The starting design is an antibody Fv that sits mainly against the β-strands of its target, a DUF3168 domain-containing protein from Thermosipho. All structures and outcomes here are computed predictions, and none has been checked by experiment.

Target: MFSQIQPLITGLQAYFDNVTLTNDKALQKPNNAVIFIDRVVPEYLTSSRIRKTCELAIMFSIDGTADTAYQTSDTKIADIESVLESTFSYYEIQEIQYSYVNNLHRLFVFVQFTIQWEE

Starting design: VH: QVQLVQSGAEVKKPGASVKVSCKASGYTFTNFDINWMRQAPGQGLEWMGWIDTHNGGGTYADKFQGRVTFTLDTSISTAYMELSRLRSDDTAVYYCARMLTRRFRALSYWGQGTLVTVSS VL: DVVMTQSPLSLPVTLGQPASISCRSSQSLVNIYGLNLLHWYLQKPGQSPQLLIYLGFLRFSGVPDRFSGSGSGTDFTLKISRVEAEDVGVYYCMQGLQLPFTFGQGTKLEIK

Predicted complex (target, then binder):
Amino acid sequence: MFSQIQPLITGLQAYFDNVTLTNDKALQKPNNAVIFIDRVVPEYLTSSRIRKTCELAIMFSIDGTADTAYQTSDTKIADIESVLESTFSYYEIQEIQYSYVNNLHRLFVFVQFTIQWEE
Amino acid sequence: QVQLVQSGAEVKKPGASVKVSCKASGYTFTNFDINWMRQAPGQGLEWMGWIDTHNGGGTYADKFQGRVTFTLDTSISTAYMELSRLRSDDTAVYYCARMLTRRFRALSYWGQGTLVTVSS
Amino acid sequence: DVVMTQSPLSLPVTLGQPASISCRSSQSLVNIYGLNLLHWYLQKPGQSPQLLIYLGFLRFSGVPDRFSGSGSGTDFTLKISRVEAEDVGVYYCMQGLQLPFTFGQGTKLEIK
Repeated sequence: MFSQIQPLITGLQAYFDNVTLTNDKALQKPNNAVIFIDRVVPEYLTSSRIRKTCELAIMFSIDGTADTAYQTSDTKIADIESVLESTFSYYEIQEIQYSYVNNLHRLFVFVQFTIQWEE
Repeated sequence: QVQLVQSGAEVKKPGASVKVSCKASGYTFTNFDINWMRQAPGQGLEWMGWIDTHNGGGTYADKFQGRVTFTLDTSISTAYMELSRLRSDDTAVYYCARMLTRRFRALSYWGQGTLVTVSS
Repeated sequence: DVVMTQSPLSLPVTLGQPASISCRSSQSLVNIYGLNLLHWYLQKPGQSPQLLIYLGFLRFSGVPDRFSGSGSGTDFTLKISRVEAEDVGVYYCMQGLQLPFTFGQGTKLEIK
């Protein structure tokens, strides 16, 4: 499972200042990404073929006015999609949530997706 | 765009069972769990449990264990809640809601509610 | 079970004035990632609940920016900077850290 996630972490480092699996202080800084691994669900296709689906999310934030931060989020989401496409044979973005926090002058973006592989 | 539509109001006698449906649209049904809550007239919200929409596994609040069953028909993106051995204090509006994510467990989208009245 | 205690239970407000609702949990709501699994809902008259704030401070899609959330651990606050007529209803906090998920008793906001 981590061997499937390591290339995602590495690929996202081209676009984010820091990419972590822990939120020790990552979401306190803009342009830092946290990857959440929610679960891995096996599906036994045969006695010797297993498909695994991993439920994941990426959360990051962008400093700025609402207008500029939303425009930057389009670029960041495209960057994430590029990494997913080059890293996984199957992925599906499920939902993207946006939350502008006025007192922080910061947009939080939460991208939920799945990846699949066979073993 | 995400929408949860529940079945209509029901009137039941004590001792009967009720089955409420919750049809989802606008997203991939099996990627997000469905929670069930109820609200007695004039009262607050009470969580009853959830169903894992990928594997059909139910998690039930202890208060309802043994009386409530959650099921799915994934071919029509529908979750069901069946409550058995109904009592008058089971009179409530029953809600389904989708989690935002399993990790955060916020209830992001709610059905319109289904009134179940249990009267002798 | 984690007990969620809201105050006040009844909140009459004048239109255009701020409002503040407190929610306290019987134990910390911080998960292993440092996130507070505390969420706020509004139930308008005759409607189902709707998510307002998740993780203590993030506004859900479509929620007006006059709503904000703050707090951590066991003490959380929902604020409305200027109350509008459409904000009338019952506000609930909910903890999502431990099963069973539990709600506060509700705070009924009304225009006086």

Binder residues carry H: or L: for the heavy or light chain, and target residues have no prefix. Numbering runs sequentially along each chain and follows no antibody scheme.

CDR-H3 places H:Phe104 against Phe36, Met59 and Phe110, while H:Arg98, H:Arg102 and H:Arg103 form salt bridges with Glu95, Glu55 and Asp38, respectively. CDR-H1 meets Gln94, and CDR-H2 meets Arg39 and Val41. On the light chain, CDR-L1 rests on Phe36, and CDR-L2 lies along the strand from Gln97 to Val101 and reaches Phe108. Each trial makes one substitution in the baseline, meaning the best design so far.

Trial 1 changes H:aspartate 52 to asparagine in CDR-H2, after which the binder shows about the same predicted affinity as the baseline. The salt bridge with Arg39 becomes a hydrogen bond, and new contacts elsewhere include a bond from the H:Thr30 backbone to that same arginine. These may make up for the lost charge. The aspartate stays.

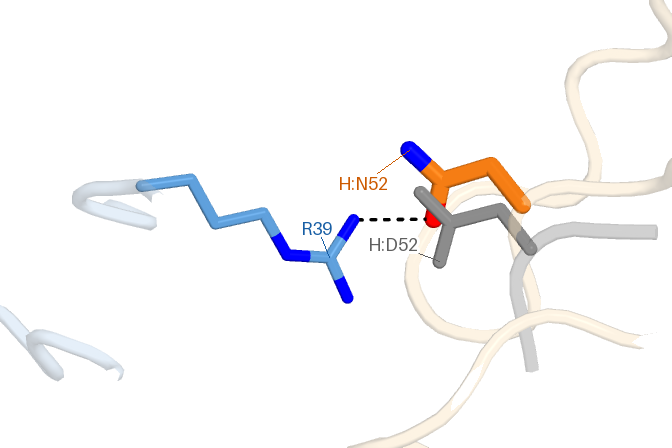
H:aspartate 52 to asparagine beside Arg39, with the old side chain in gray, the new one in orange and the target in blue. Dashes in these pictures mark polar contacts in a single prediction; some don't hold up in repeat predictions, and the text doesn't count them.

In trial 2, the H:arginine 98 to proline variant is predicted to bind the target far more weakly. Arginine at this CDR-H3 position pairs with Glu95, whereas the variant cannot be placed reliably on the target. Proline removes the charge and restricts the backbone, so it may also distort the loop.

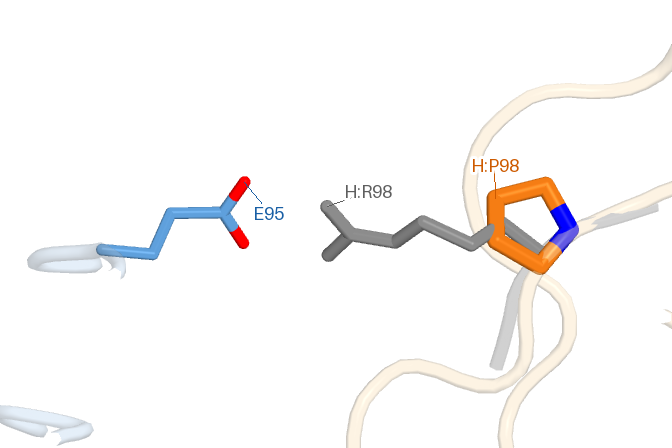
H:arginine 98 to proline near Glu95, with the variant laid onto the earlier design's pose.

Trial 3 takes H:aspartate 33 to glutamate, which by prediction makes the binder no better or worse at holding the target. Neither acid keeps a consistent contact from this CDR-H1 position, so the extra length seems to offer little, although H:Arg102 now leans on Asp38. The baseline is unchanged.

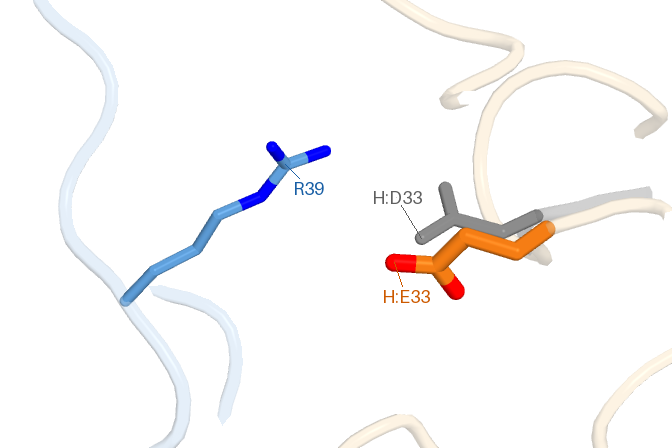
H:aspartate 33 to glutamate, shown with Arg39.

In trial 4, the L:phenylalanine 57 to isoleucine form is modelled to grip the target less tightly. The aromatic ring in CDR-L2 lies against both Val101 and Phe108, while isoleucine only grazes Val101. A hydrophobic side chain is apparently not enough here without the ring's reach and flat face.

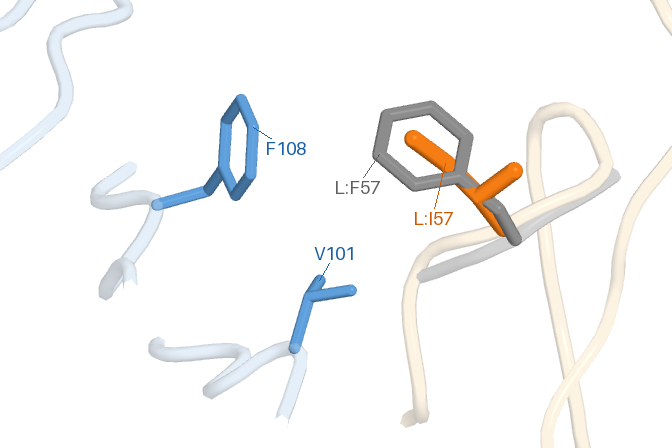
L:phenylalanine 57 to isoleucine, shown with Val101 and Phe108.

Carrying H:arginine 98 to lysine, the design in trial 5 is expected to be a weaker binder than the baseline. Both residues form a salt bridge with Glu95, so the contacts alone do not explain the loss. Arginine's broad guanidinium group may hold the carboxylate, or the base of the loop, in a way that lysine's amine cannot.

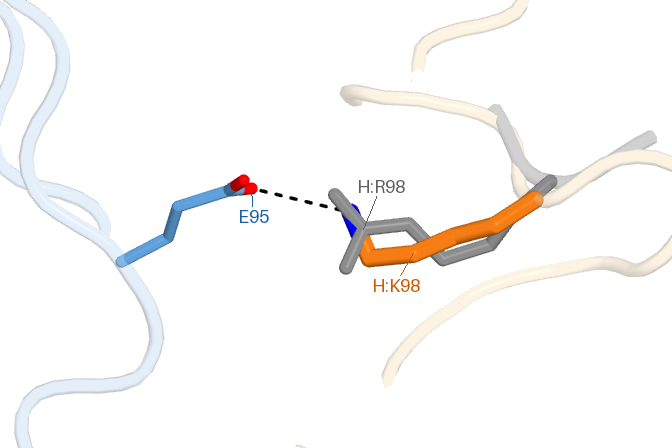
H:arginine 98 to lysine, shown with Glu95.

Trial 6 changes L:tyrosine 33 to serine, and as far as predicted binding goes, the substitution is neutral. The CDR-L1 tyrosine rests on Phe36, while serine just brushes Asp24. The ring may be dispensable because H:Phe104 and L:Leu35 also cover Phe36. The baseline keeps its tyrosine.

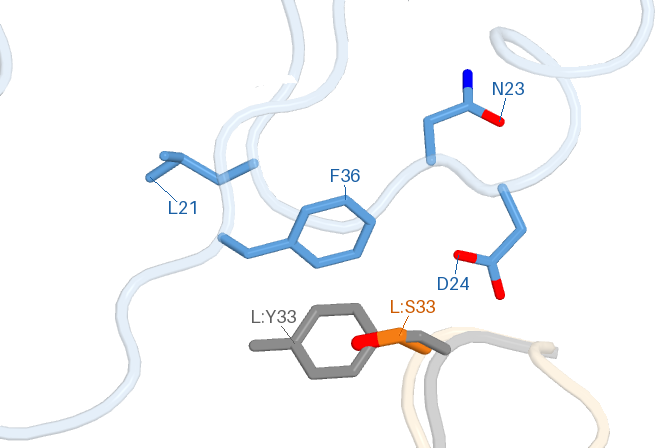
L:tyrosine 33 to serine, shown with Leu21, Asn23, Asp24 and Phe36.

Trial 7 changes H:arginine 103 to asparagine in CDR-H3, after which the binder shows a gain in computed affinity. Asparagine gives up the salt bridge and packing with Asp38, but still touches Phe36 and hydrogen-bonds to the Ile37 backbone. Elsewhere, H:Thr28 bonds to Gln94, the H:Thr30 backbone bonds to Arg39, and H:Leu100 meets Phe110. The shorter side chain may let the heavy chain settle more snugly. This variant becomes the baseline.

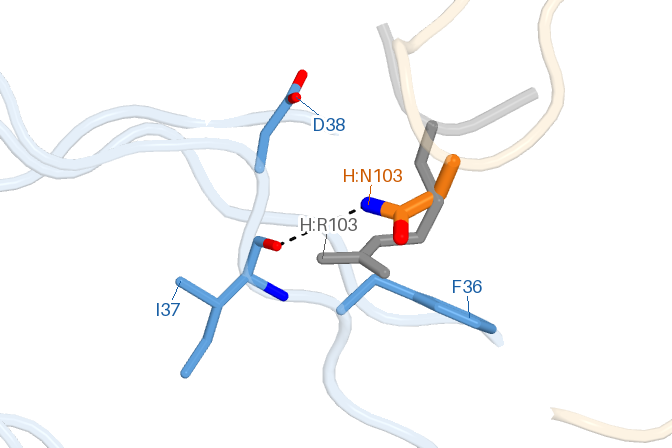
H:arginine 103 to asparagine, shown with Phe36, Ile37 and Asp38.

In trial 8, the L:phenylalanine 60 to leucine variant is predicted to bind more weakly. The CDR-L2 ring lies against Gln97, which leucine hardly reaches, and H:Asn103 comes off Phe36. New hydrogen bonds from L:Ser61 to Gln97 and from H:Tyr109 to Glu95 apparently do not compensate.

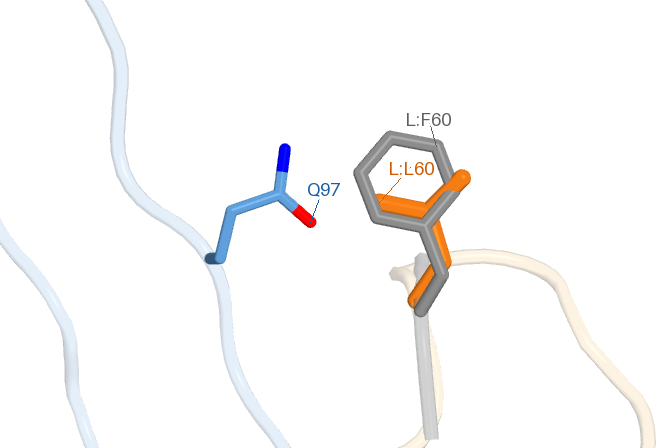
L:phenylalanine 60 to leucine, shown with Gln97.

Trial 9 takes L:arginine 59 to asparagine, which according to the prediction leaves the hold on the target about the same. This CDR-L2 residue keeps its backbone hydrogen bond to Ser99 but loses the side-chain bond to the Tyr100 backbone. L:Phe57 picks up Leu104, while H:Asn103 loses Phe36. The arginine side chain seems to matter little, and the baseline stands.

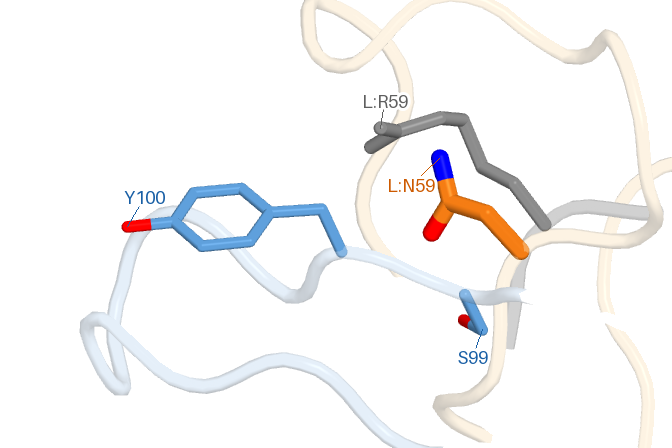
L:arginine 59 to asparagine, shown with Ser99 and Tyr100.

In trial 10, the L:phenylalanine 57 to valine form is modelled to grip the target far less tightly. Like isoleucine, valine loses Phe108 and makes only glancing contact with Val101. H:Asn103 also leaves Phe36. A short, branched side chain probably cannot span the hydrophobic patch that the ring covers.

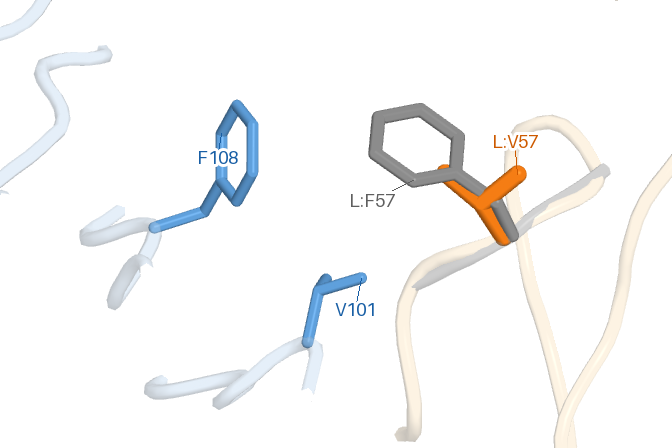
L:phenylalanine 57 to valine, shown with Val101 and Phe108.

Carrying L:leucine 58 to histidine, the design in trial 11 is expected to be a much weaker binder. In the baseline, this CDR-L2 leucine nestles among Met59, Ser99 and Phe108. Histidine keeps the latter two and adds a hydrogen bond to Ser99, but loses Met59, and several heavy-chain contacts rearrange. A polar ring seems a poor fit for this largely nonpolar site.

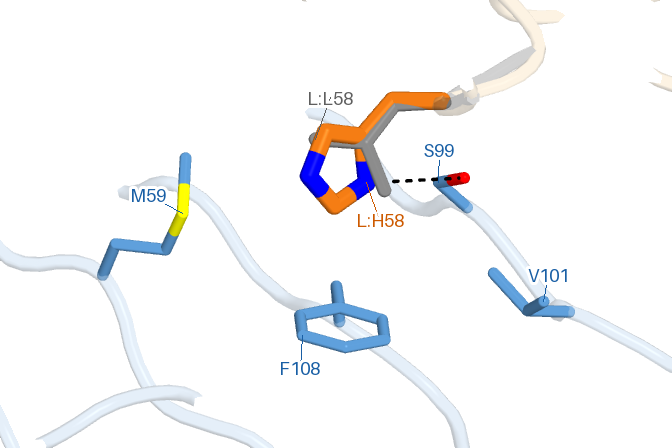
L:leucine 58 to histidine, shown with Met59, Ser99, Val101 and Phe108.

Trial 12 changes L:arginine 59 to proline, and for predicted binding the substitution is beneficial. The bond to Tyr100 goes, as does the contact between H:Asn103 and Phe36, but proline keeps the backbone hydrogen bond to Ser99 and also presses against that residue. Asparagine gives up the same contacts with no gain, so the benefit plausibly comes from proline's packing or its stiffening of the loop. The proline joins H:Asn103 in the baseline.

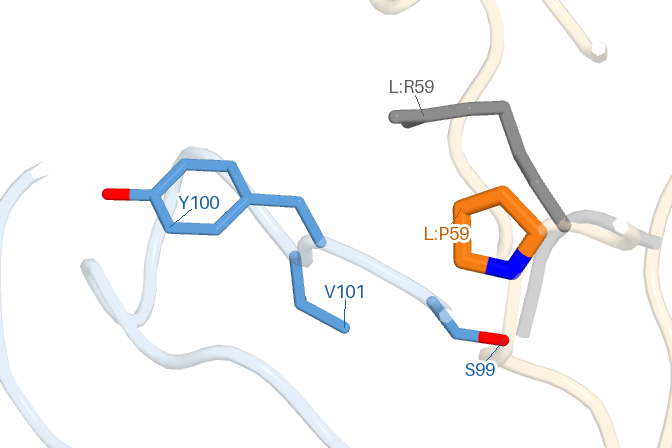
L:arginine 59 to proline, shown with Ser99, Tyr100 and Val101.

Trial 13 changes L:phenylalanine 57 to glycine, after which computed affinity falls below that of the baseline. Without a side chain, the position loses Phe108 and scarcely meets Val101, and a new hydrogen bond from L:Tyr54 to Ser99 does not appear to replace that packing. The penalty is smaller than valine's, though against a different baseline, and the contacts do not clearly explain why.

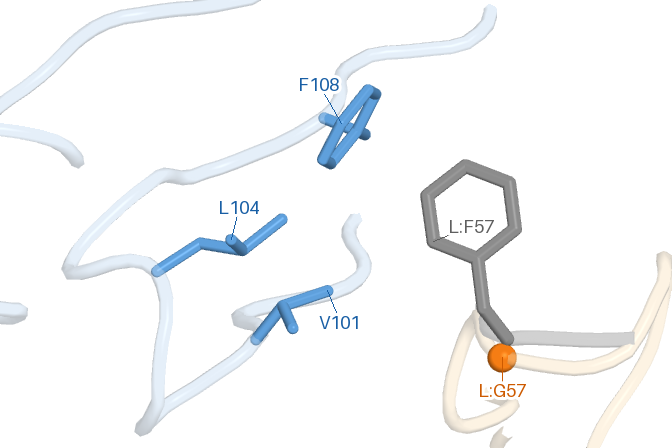
L:phenylalanine 57 to glycine, shown with Val101, Leu104 and Phe108.

In trial 14, the H:histidine 54 to glutamate variant is predicted to bind much as the baseline does. Glutamate preserves the CDR-H2 contact with Val41 and also lies against Arg39. It forms no salt bridge there, which may be why the complementary charge brings no gain. The histidine stays.

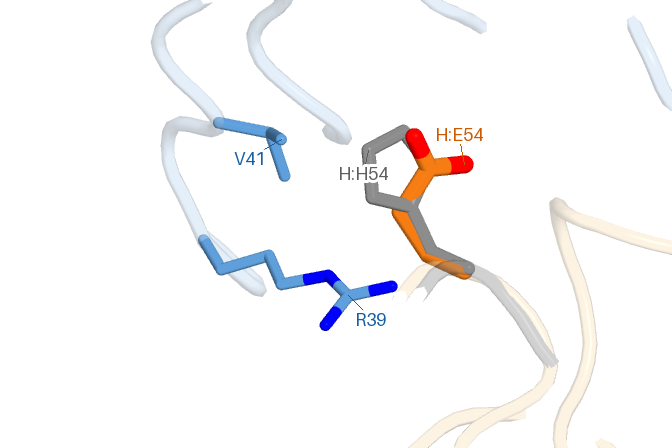
H:histidine 54 to glutamate, shown with Arg39 and Val41.

Trial 15 takes L:leucine 58 to glutamine, which by prediction makes the binder far worse at holding the target. Glutamine retains Phe108 but loses Met59 and Ser99. The hydrogen bonds from H:Thr28 to Gln94 and from H:Thr101 to Asp38 also go, while new contacts form at Asn102 and Gln112. As with histidine, the likely cost is a polar group where leucine supplies hydrophobic packing.

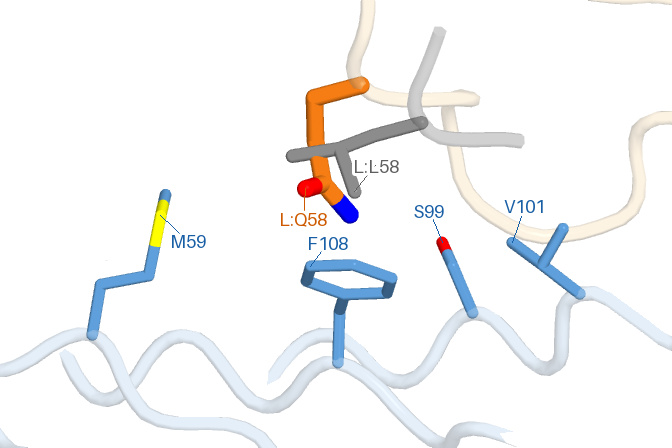
L:leucine 58 to glutamine, shown with Met59, Ser99, Val101 and Phe108.

In trial 16, the L:phenylalanine 60 to threonine form is modelled to grip the target about as tightly as the baseline. Packing against Gln97 gives way to a faint touch on Tyr98, and framework residue L:Asp65 meets Asn102. The ring therefore seems replaceable, and the contacts leave it unclear why threonine is tolerated when leucine, on an earlier baseline, is not. The phenylalanine stays.

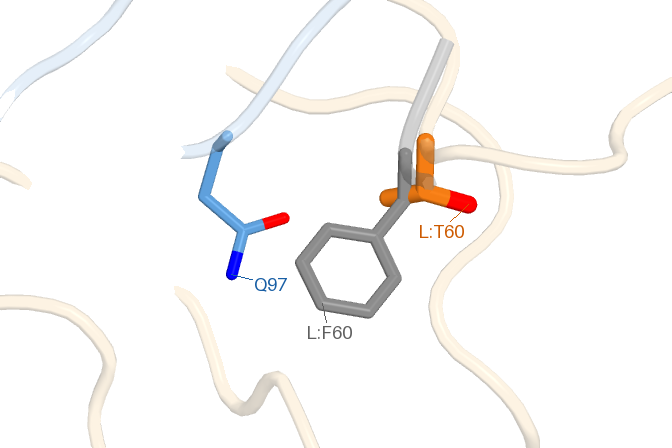
L:phenylalanine 60 to threonine, shown with Gln97.

Carrying H:asparagine 31 to valine, the design in trial 17 is expected to be a stronger binder than the baseline. This CDR-H1 position trades a hydrogen bond to Gln94 for packing against Gln94 and Glu55, perhaps on the nonpolar stems of their side chains. H:Asp33 gains a salt bridge with Arg39, H:Asn103 returns to Phe36, and L:Tyr33 bonds backbone to backbone with Asp24. H:Arg102 loses its salt bridges to Asp38 and Glu55 and its packing against Arg39, so the gain may reflect this wider rearrangement too. The valine is kept.

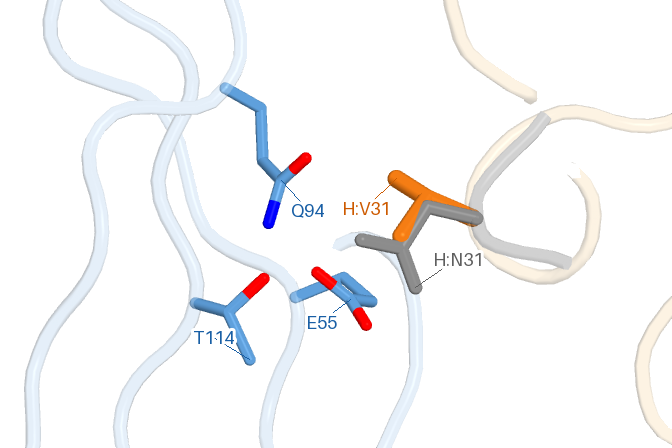
H:asparagine 31 to valine, shown with Glu55, Gln94 and Thr114.

The best design overall combines H:Val31, H:Asn103 and L:Pro59. It is predicted to bind far better than the starting design, and its interface is modelled with confidence.

Final design: VH: QVQLVQSGAEVKKPGASVKVSCKASGYTFTVFDINWMRQAPGQGLEWMGWIDTHNGGGTYADKFQGRVTFTLDTSISTAYMELSRLRSDDTAVYYCARMLTRNFRALSYWGQGTLVTVSS VL: DVVMTQSPLSLPVTLGQPASISCRSSQSLVNIYGLNLLHWYLQKPGQSPQLLIYLGFLPFSGVPDRFSGSGSGTDFTLKISRVEAEDVGVYYCMQGLQLPFTFGQGTKLEIK

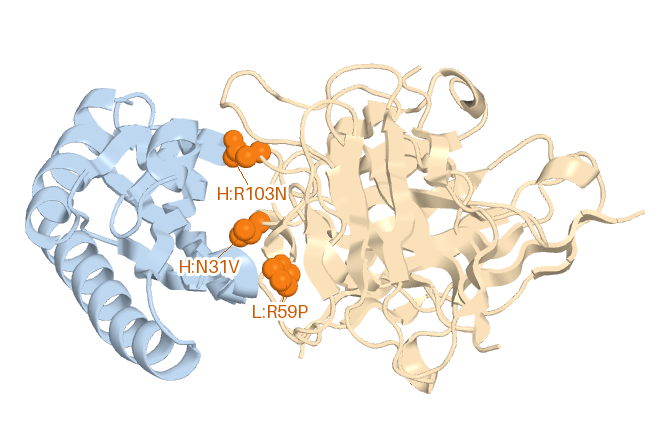
The whole final complex, with the target in pale blue, the binder in pale orange and the side chains that differ from the start as orange spheres.

Against this target, the predictions favor hydrophobic packing from CDR-L2: an aromatic ring at L:57 over Val101 and Phe108, and leucine at L:58 against Met59, Ser99 and Phe108. They also favor arginine at H:98, paired with Glu95. Compact residues do well around these anchors, with proline at L:59 against Ser99, asparagine at H:103 bonding to the Ile37 backbone, and valine at H:31 against Glu55 and Gln94. H:Phe104 covers Phe36, Met59 and Phe110 in both the starting and final designs, though no trial tests it.

H:33, H:52, H:54 and L:33 each tolerate the one alternative tried, and L:60 accepts threonine but not leucine. The substitutions to avoid are glycine or β-branched aliphatic residues at L:57, polar residues at L:58, and lysine or proline at H:98. Extra hydrogen bonds are not predicted to make up for lost packing around Met59, Val101 and Phe108.